The target is preprotein translocase subunit SecA from Bacillaceae, possibly a single domain of it, with the sequence: MIVVHYIEKNVELLNQLLKNVPNEGDVIHIKGRKGTVLNVNPVNDKHVNVIVELEVIKKVQILAKDDKKRRR

The starting binder is a nanobody (VHH) of 122 residues, with the sequence: QVQLQESGGGLVQPGGSLTLSCAASGYTEDISYFGWFRQAPGKENEGVAAIIVGDGSTTYADSVKGRFTISRDNAKDTVYLRMNSLKPEDTAIYYCASSHVFIVSRMEFEYWGQGTQVTVSS

Folding the sequences together gives this model.
């Protein structure tokens, strides 16, 4: 079992205990956000840092589009 | 810590329907995913359905697609599996699972319920 630390922009979002370490390119979901694994960096034989890229901006733009369509 | 409690299992005839429930309690704030798994006698766990807390999107195993529906009550950390057109092959112990992180390429979850038996027999 390996502790996987999920990191976005140098900030740890959370960690979890897994049998298998995530792979680069895996599609993931963390705290309700979708993203991908960018890098998998072992720290030691029990800890791995997984760098992720998560969707951040789209909800604001989508809401703006919906407001424009629903302006009545 | 997250605790999961399944309910709703039972015996049904082929073609019948059941709805399973899964109530989550404990540290549920950051849960990203709920899923349903099943284990038939002599087989490994099989992922059945999953739902994303954030946007409500769902995924299904091919073997149940079109017959099963996963849903979630946002007000109460409770997840449902509506099973229609049940077949003998659906006979299994059904487990609720949840996780703060979900990896789409694999069905691996942090927290598991105790299971509820579903038996489909003629």

Residues are numbered sequentially along each chain, not by an antibody scheme. All structures and binding outcomes described here are computed rather than measured.

The site comprises target strand residues Y6, L14, Q16, L18, D26 to I30 and V37, and loop residues K19 to N23 and K31. The starting binder meets it mainly through CDR3, where F102 and V104 form backbone-to-backbone hydrogen bonds with target H29 and V27, much as neighbouring strands do in a sheet. Binder V101 rests against target Y6, L14, Q16 and I30, and binder I103 against target P22, D26 and I28.

Around this stretch, binder S99 and E110 meet target Q16, binder S105 hydrogen-bonds to target D26, and binder R106 and E108 reach the target segment from L18 to V21. In the other binder loops, D30 and S32 of CDR1 contact target K31, and I52 of CDR2 lies against target H29. Each variant carries swaps chosen by a script and is compared with the current lead, the best design up to that point, which is initially the starting binder.

The first variant combines S32Y in CDR1 with V101W in CDR3, and all told it is predicted to bind the target more weakly. In the lead, binder S32 hydrogen-bonds to the backbone of target K31, and binder V101 sits among target Y6, L14, Q16 and I30. Neither new aromatic residue can be placed reliably. Large rings may crowd spaces that suit small side chains, but the loss cannot be assigned to either swap alone.

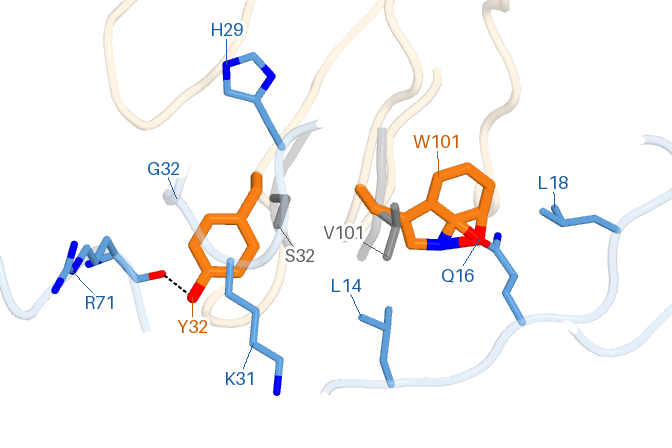
Binder swaps V101W and S32Y are shown with target L14, Q16, L18, H29, K31, G32 and R71, with old side chains in gray, new ones in orange and target residues in blue. Here and below, any dashes link polar atoms that lie close in one sampled model; only those that persist from model to model count as bonds in the text.

Pairing F102Y with S105R, both in CDR3, leaves predicted target engagement comparable to that of the current lead. Binder Y102 keeps the backbone hydrogen bond and the packing that phenylalanine makes with target H29. Binder R105 gives up the serine's hydrogen bond to target D26 and finds no lasting partner, despite its complementary charge. That bond appears dispensable, unless the two swaps offset each other. Neither is kept.

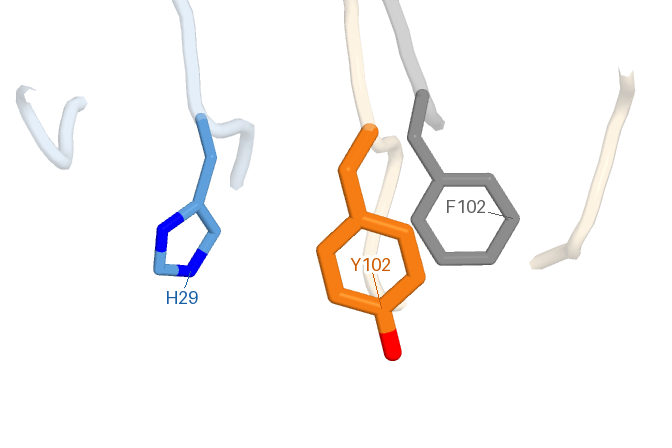
Binder swap F102Y is shown beside target H29.

R106A, in CDR3, is predicted to weaken binding. The arginine lies against target N20 and hydrogen-bonds to the backbone of target N20 and V21, whereas the alanine variant has no dependable modelled position. A methyl side chain offers neither hydrogen bonds nor much reach, so the binder plausibly loses a hold on this target loop.

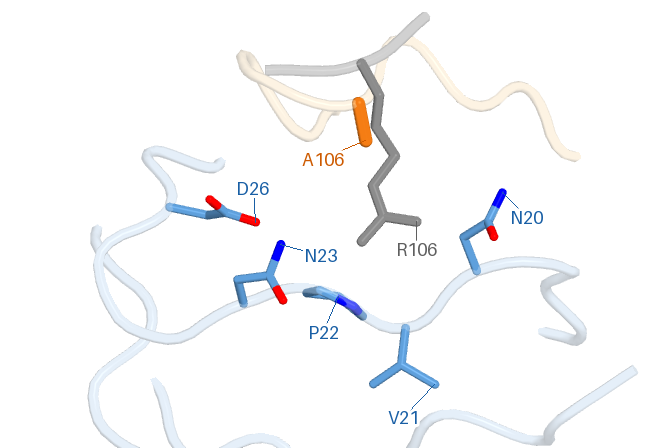
Binder swap R106A is shown with target N20, V21, P22, N23 and D26.

For R106D, at the same position, the computed verdict is detrimental. No trustworthy contacts emerge to replace the arginine's bonds to target N20 and V21. Aspartate cannot donate hydrogen bonds to backbone carbonyls, and its negative charge may also be unwelcome near target D26.

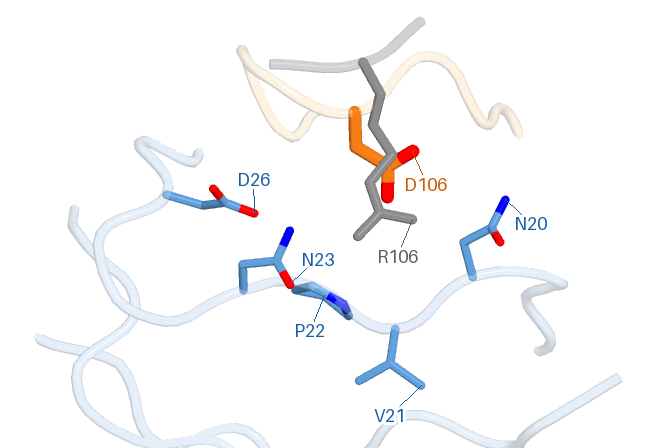
Binder swap R106D is shown with target residues N20 to N23 and D26.

F102D, within the paired stretch of CDR3, disfavors predicted binding. Phenylalanine lays its ring against target H29 while its backbone bonds to the same residue, but the placement of the aspartate is uncertain. One possible reason is the cost of stripping water from a charged group so close to the paired backbones.

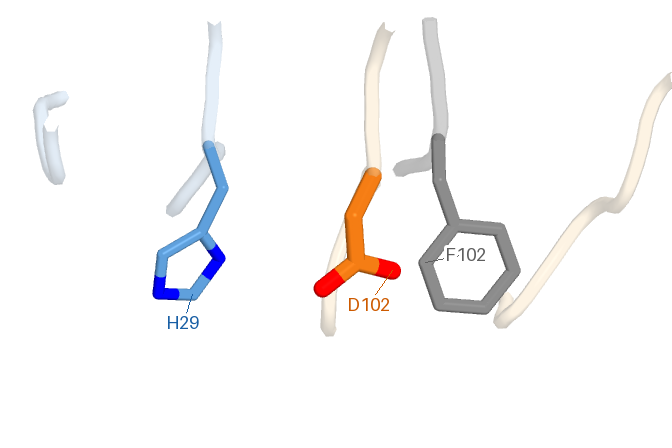
Binder swap F102D is shown next to target H29.

With S99Y in CDR3, the binder is expected to grip the target less well. The serine hydrogen-bonds to target Q16, and no reliable arrangement is found for the tyrosine. Both carry a hydroxyl, but tyrosine holds it at the far end of a rigid ring, which probably makes it a poor substitute in a short-range contact.

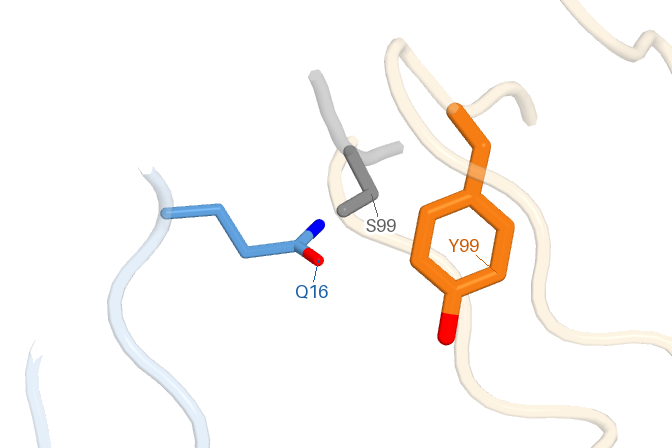
Binder swap S99Y is shown with target Q16.

Overall, the R106K variant is predicted to bind about as well as the current lead. Lysine loses the arginine's hydrogen bonds to the backbone of target N20 and V21 and leans on target P22 instead, while binder E108 gains a hydrogen bond to target N20. The new contacts may compensate for the old, suggesting that this loop can be held in more than one way. The starting design remains the lead.

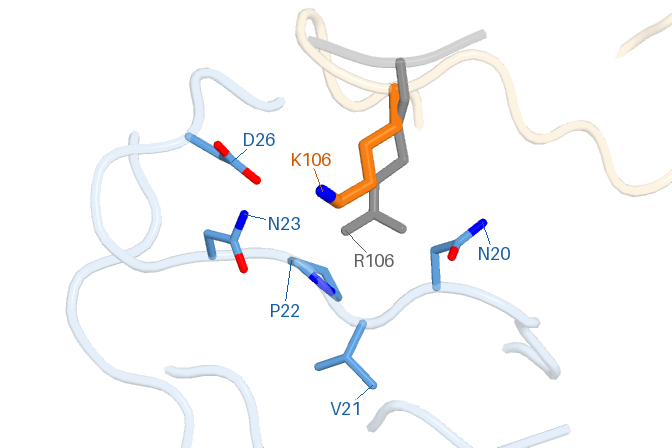
Binder swap R106K is shown with target N20, V21, P22, N23 and D26.

The modelled effect of G54P, in CDR2, is to leave target engagement roughly unchanged. Binder G54 only grazes target G32, so there is little contact to lose. The proline cannot be positioned with confidence, however, and the contacts do not establish why it is tolerated. The swap is not retained.

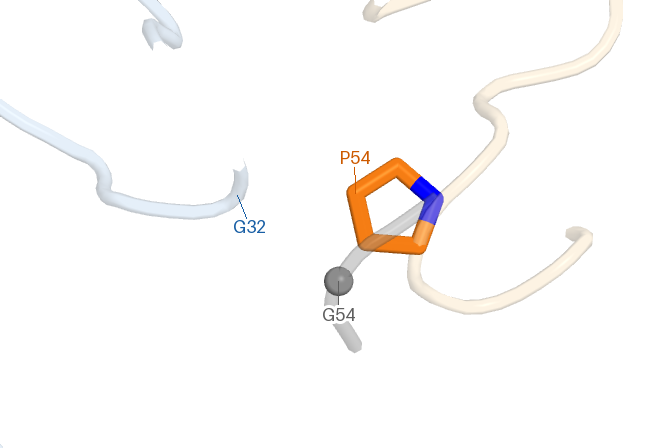
Binder swap G54P is shown near target G32.

G54N in CDR2 together with S99Y in CDR3 weakens predicted binding. In the lead these positions supply a glancing contact with target G32 and a hydrogen bond to target Q16, and in the variant neither has a well-defined placement. S99Y is already unfavorable by itself and could account for the result, which therefore says little about asparagine at binder position 54.

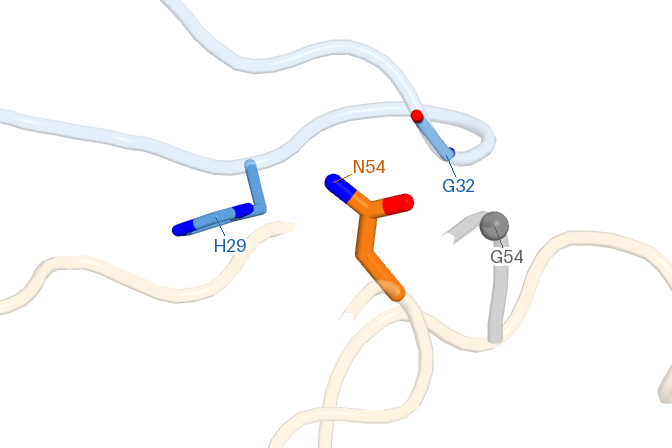
Binder swap G54N is shown with target H29 and G32.

The CDR3 swap I103T is computed to be detrimental. Isoleucine nestles against target P22, D26 and I28, between the binder residues that pair with the target backbone, while the threonine's position is unresolved. Threonine keeps the branched shape but is smaller and more polar, so the loss suggests that nonpolar bulk matters here.

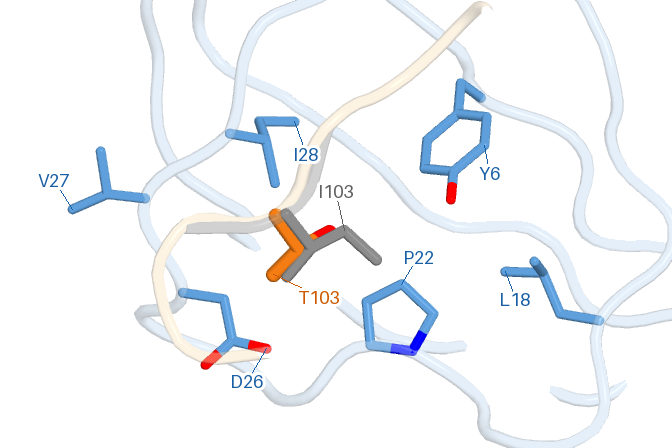
Binder swap I103T is shown among target Y6, L18, P22, D26, V27 and I28.

G54D, at the CDR2 edge of the binding region, has a neutral influence on predicted binding. Where glycine skims target G32, aspartate forms a hydrogen bond to target H29. A polar bond at the rim may gain little over the bonds that both partners could make with water. The swap is not carried forward.

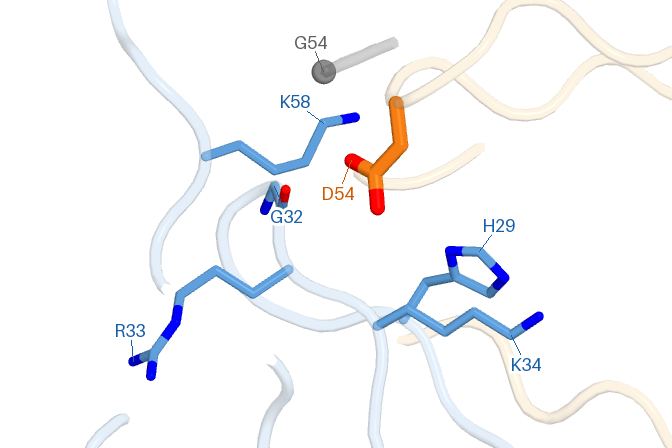
Binder swap G54D is shown with target H29, G32, R33, K34 and K58.

With F102W, the binder is modelled to grip the target about the same. Tryptophan preserves both the backbone hydrogen bond and the side-chain contact with target H29. Its larger ring picks up no new partner, which may be why the added surface brings no benefit.

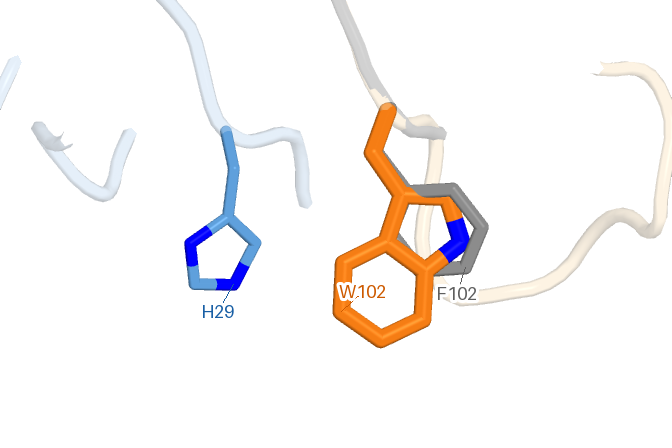
Binder swap F102W is shown beside target H29.

On balance, the F102S variant is predicted to bind much like the current lead. Serine gives up the ring contact with target H29 but retains the backbone pairing, and it adds hydrogen bonds to that residue's backbone and side chain. An aromatic ring is thus not required at binder position 102. The tolerated residues all maintain the backbone bond, and the loss with aspartate more likely reflects charge than small size. The lead still carries F102.

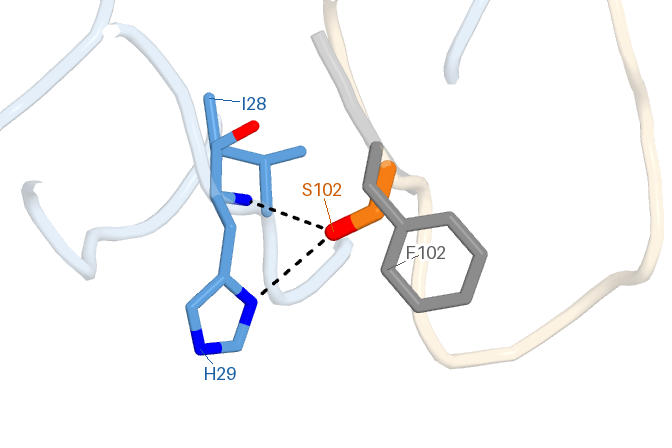
Binder swap F102S is shown with target I28 and H29.

H100D, in CDR3, improves predicted target engagement relative to the current lead. The histidine makes only faint contact with target L14, H29, I30 and K31, and the aspartate is similarly loose against target L14, Q16, H29 and I30. These contacts do not explain the gain, although an effect on loop shape or overall charge is conceivable. The H100D variant becomes the current lead.

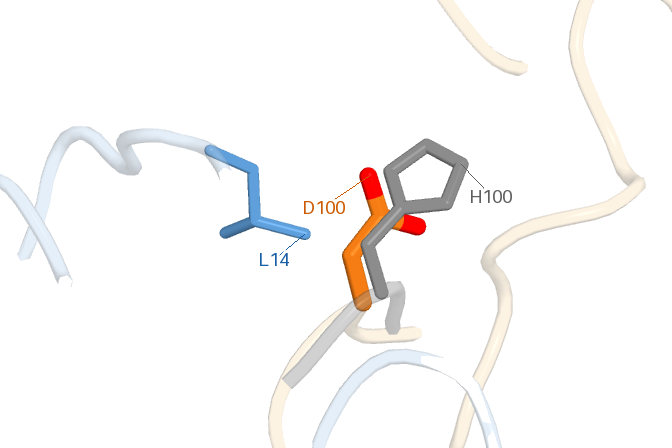
Binder swap H100D is shown with target L14.

R106D, now made alongside D100, is again predicted to weaken binding. In this lead, binder R106 hydrogen-bonds to the backbone of target V21, and its replacement has no settled position. The same outcome in two backgrounds supports the inference that a carboxylate suits this target loop poorly.

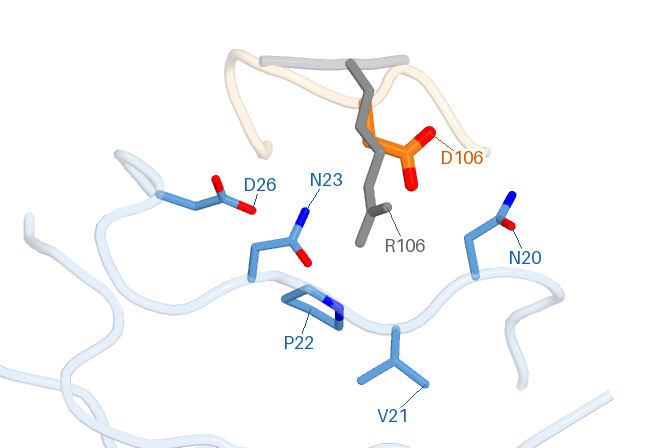
Binder swap R106D, in the D100 background, is shown with target N20 to N23 and D26.

For D100Y combined with R106S, the computed verdict is strongly detrimental. The lead's light contacts from binder D100, and the bond from binder R106 to target V21, give way to an arrangement too uncertain to interpret. Tyrosine removes a favorable aspartate, and serine, like alanine, may be too short to engage the target loop. Their shares in the large loss cannot be separated, and the H100D design stays in the lead.

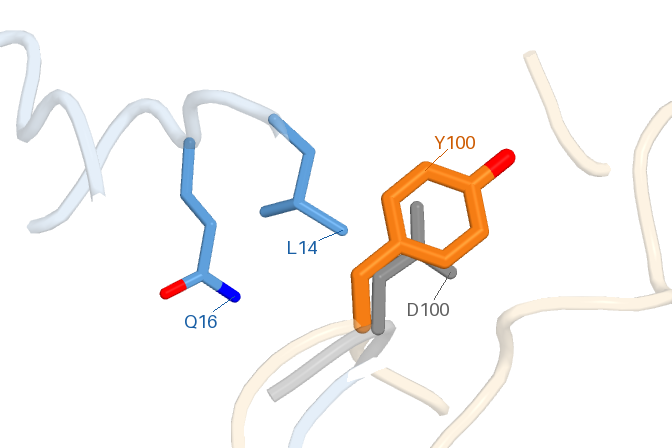
Binder swap D100Y is shown with target L14 and Q16, with the variant laid onto the earlier design's pose.

R106N, in the part of CDR3 facing the target loop, strongly favors predicted binding. Asparagine hydrogen-bonds to the backbone of target N20, whereas arginine bonds to that of V21. New packing also appears elsewhere: binder S32 meets target H29, binder V101 meets target I28, and binder I103 meets target Y6.

A compact, neutral residue that still holds the loop may let the rest of the binder settle more closely. The comparison with aspartate is instructive, because the two are nearly the same shape, yet only the amide is uncharged and able to donate a hydrogen bond. The design with D100 and N106 becomes the current lead.

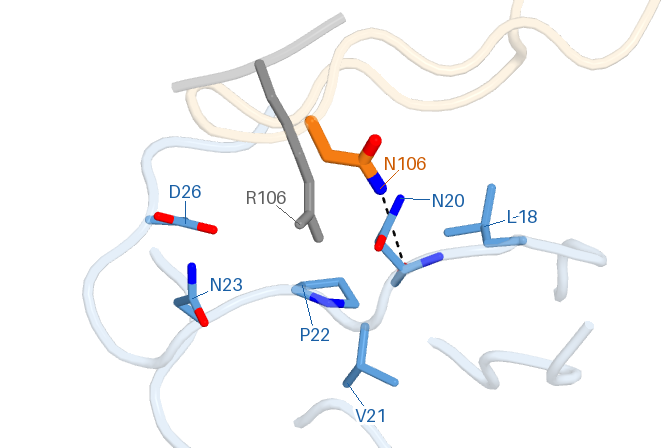
Binder swap R106N is shown with target L18, N20, V21, P22, N23 and D26.

With F102Y and N106L together, the binder is predicted to grip the target better. Tyrosine maintains the backbone bond and ring contact with target H29. Leucine exchanges the asparagine's hydrogen bond for close packing against target N20 and P22, and the nonpolar ring of proline is a natural partner for it. The altered contacts and the earlier neutral variant containing F102Y hint that leucine contributes, but neither swap is tested alone, so the gain belongs to the pair. Both are kept.

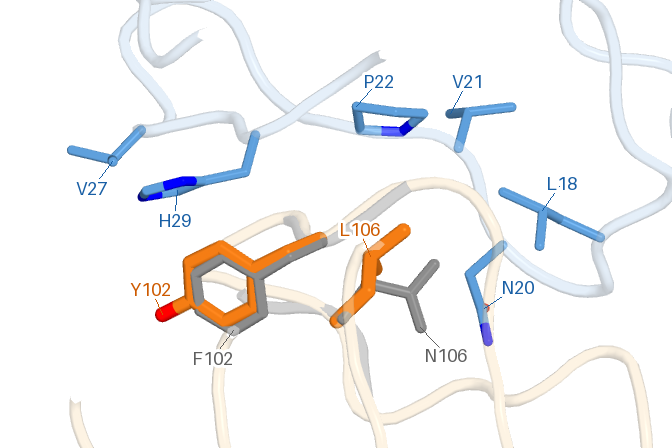
Binder swaps F102Y and N106L are shown with target L18, N20, V21, P22, V27 and H29.

This last variant is the best design overall, differing from the start by H100D, F102Y and R106L. It is predicted to bind far better than the starting nanobody, and its interface is modelled with confidence. Its sequence is: QVQLQESGGGLVQPGGSLTLSCAASGYTEDISYFGWFRQAPGKENEGVAAIIVGDGSTTYADSVKGRFTISRDNAKDTVYLRMNSLKPEDTAIYYCASSDVYIVSLMEFEYWGQGTQVTVSS

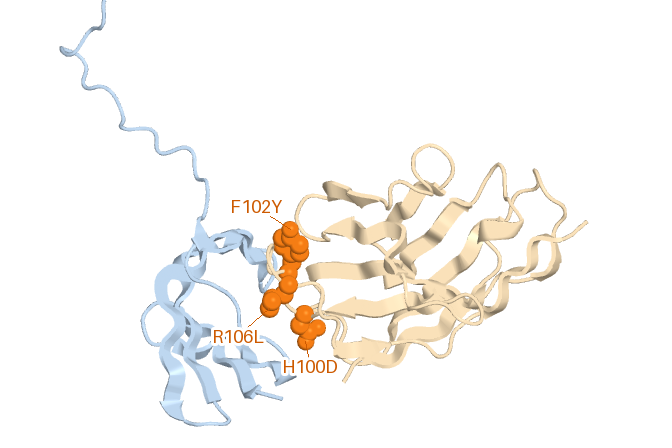
The whole final complex is shown with the target in pale blue, the binder in pale orange and the side chains that differ from the start as orange spheres.

The predictions favor a binder whose CDR3 pairs its backbone with target H29 and V27 through positions 102 and 104, supported by branched nonpolar side chains at 101 and 103. In the final model, binder V101 covers target Y6, L14, Q16, I28 and I30, and binder I103 covers target Y6, P22, D26 and I28. Binder position 102 accepts an aromatic residue or serine. At binder position 106, the predictions prefer a medium-sized, uncharged residue that engages the target loop, either asparagine by hydrogen bonding or, alongside Y102, leucine by packing. Aspartate is favored at binder position 100, for reasons the contacts leave open.

A largely polar rim completes the modelled interface. Binder S99 and E110 hydrogen-bond to target Q16, binder S105 to target N23 and D26, and binder E108 to target K19 and N20. Binder D30 forms a salt bridge with target K31, while binder S32 and I52 contact target H29. Most of these contacts are not tested individually, and the swaps tried at binder position 54 offer no predicted gain. On the binder, the predictions argue against aspartate at 102 or 106, alanine at 106, threonine at 103 and tyrosine at 99, as well as the combinations S32Y with V101W and D100Y with R106S.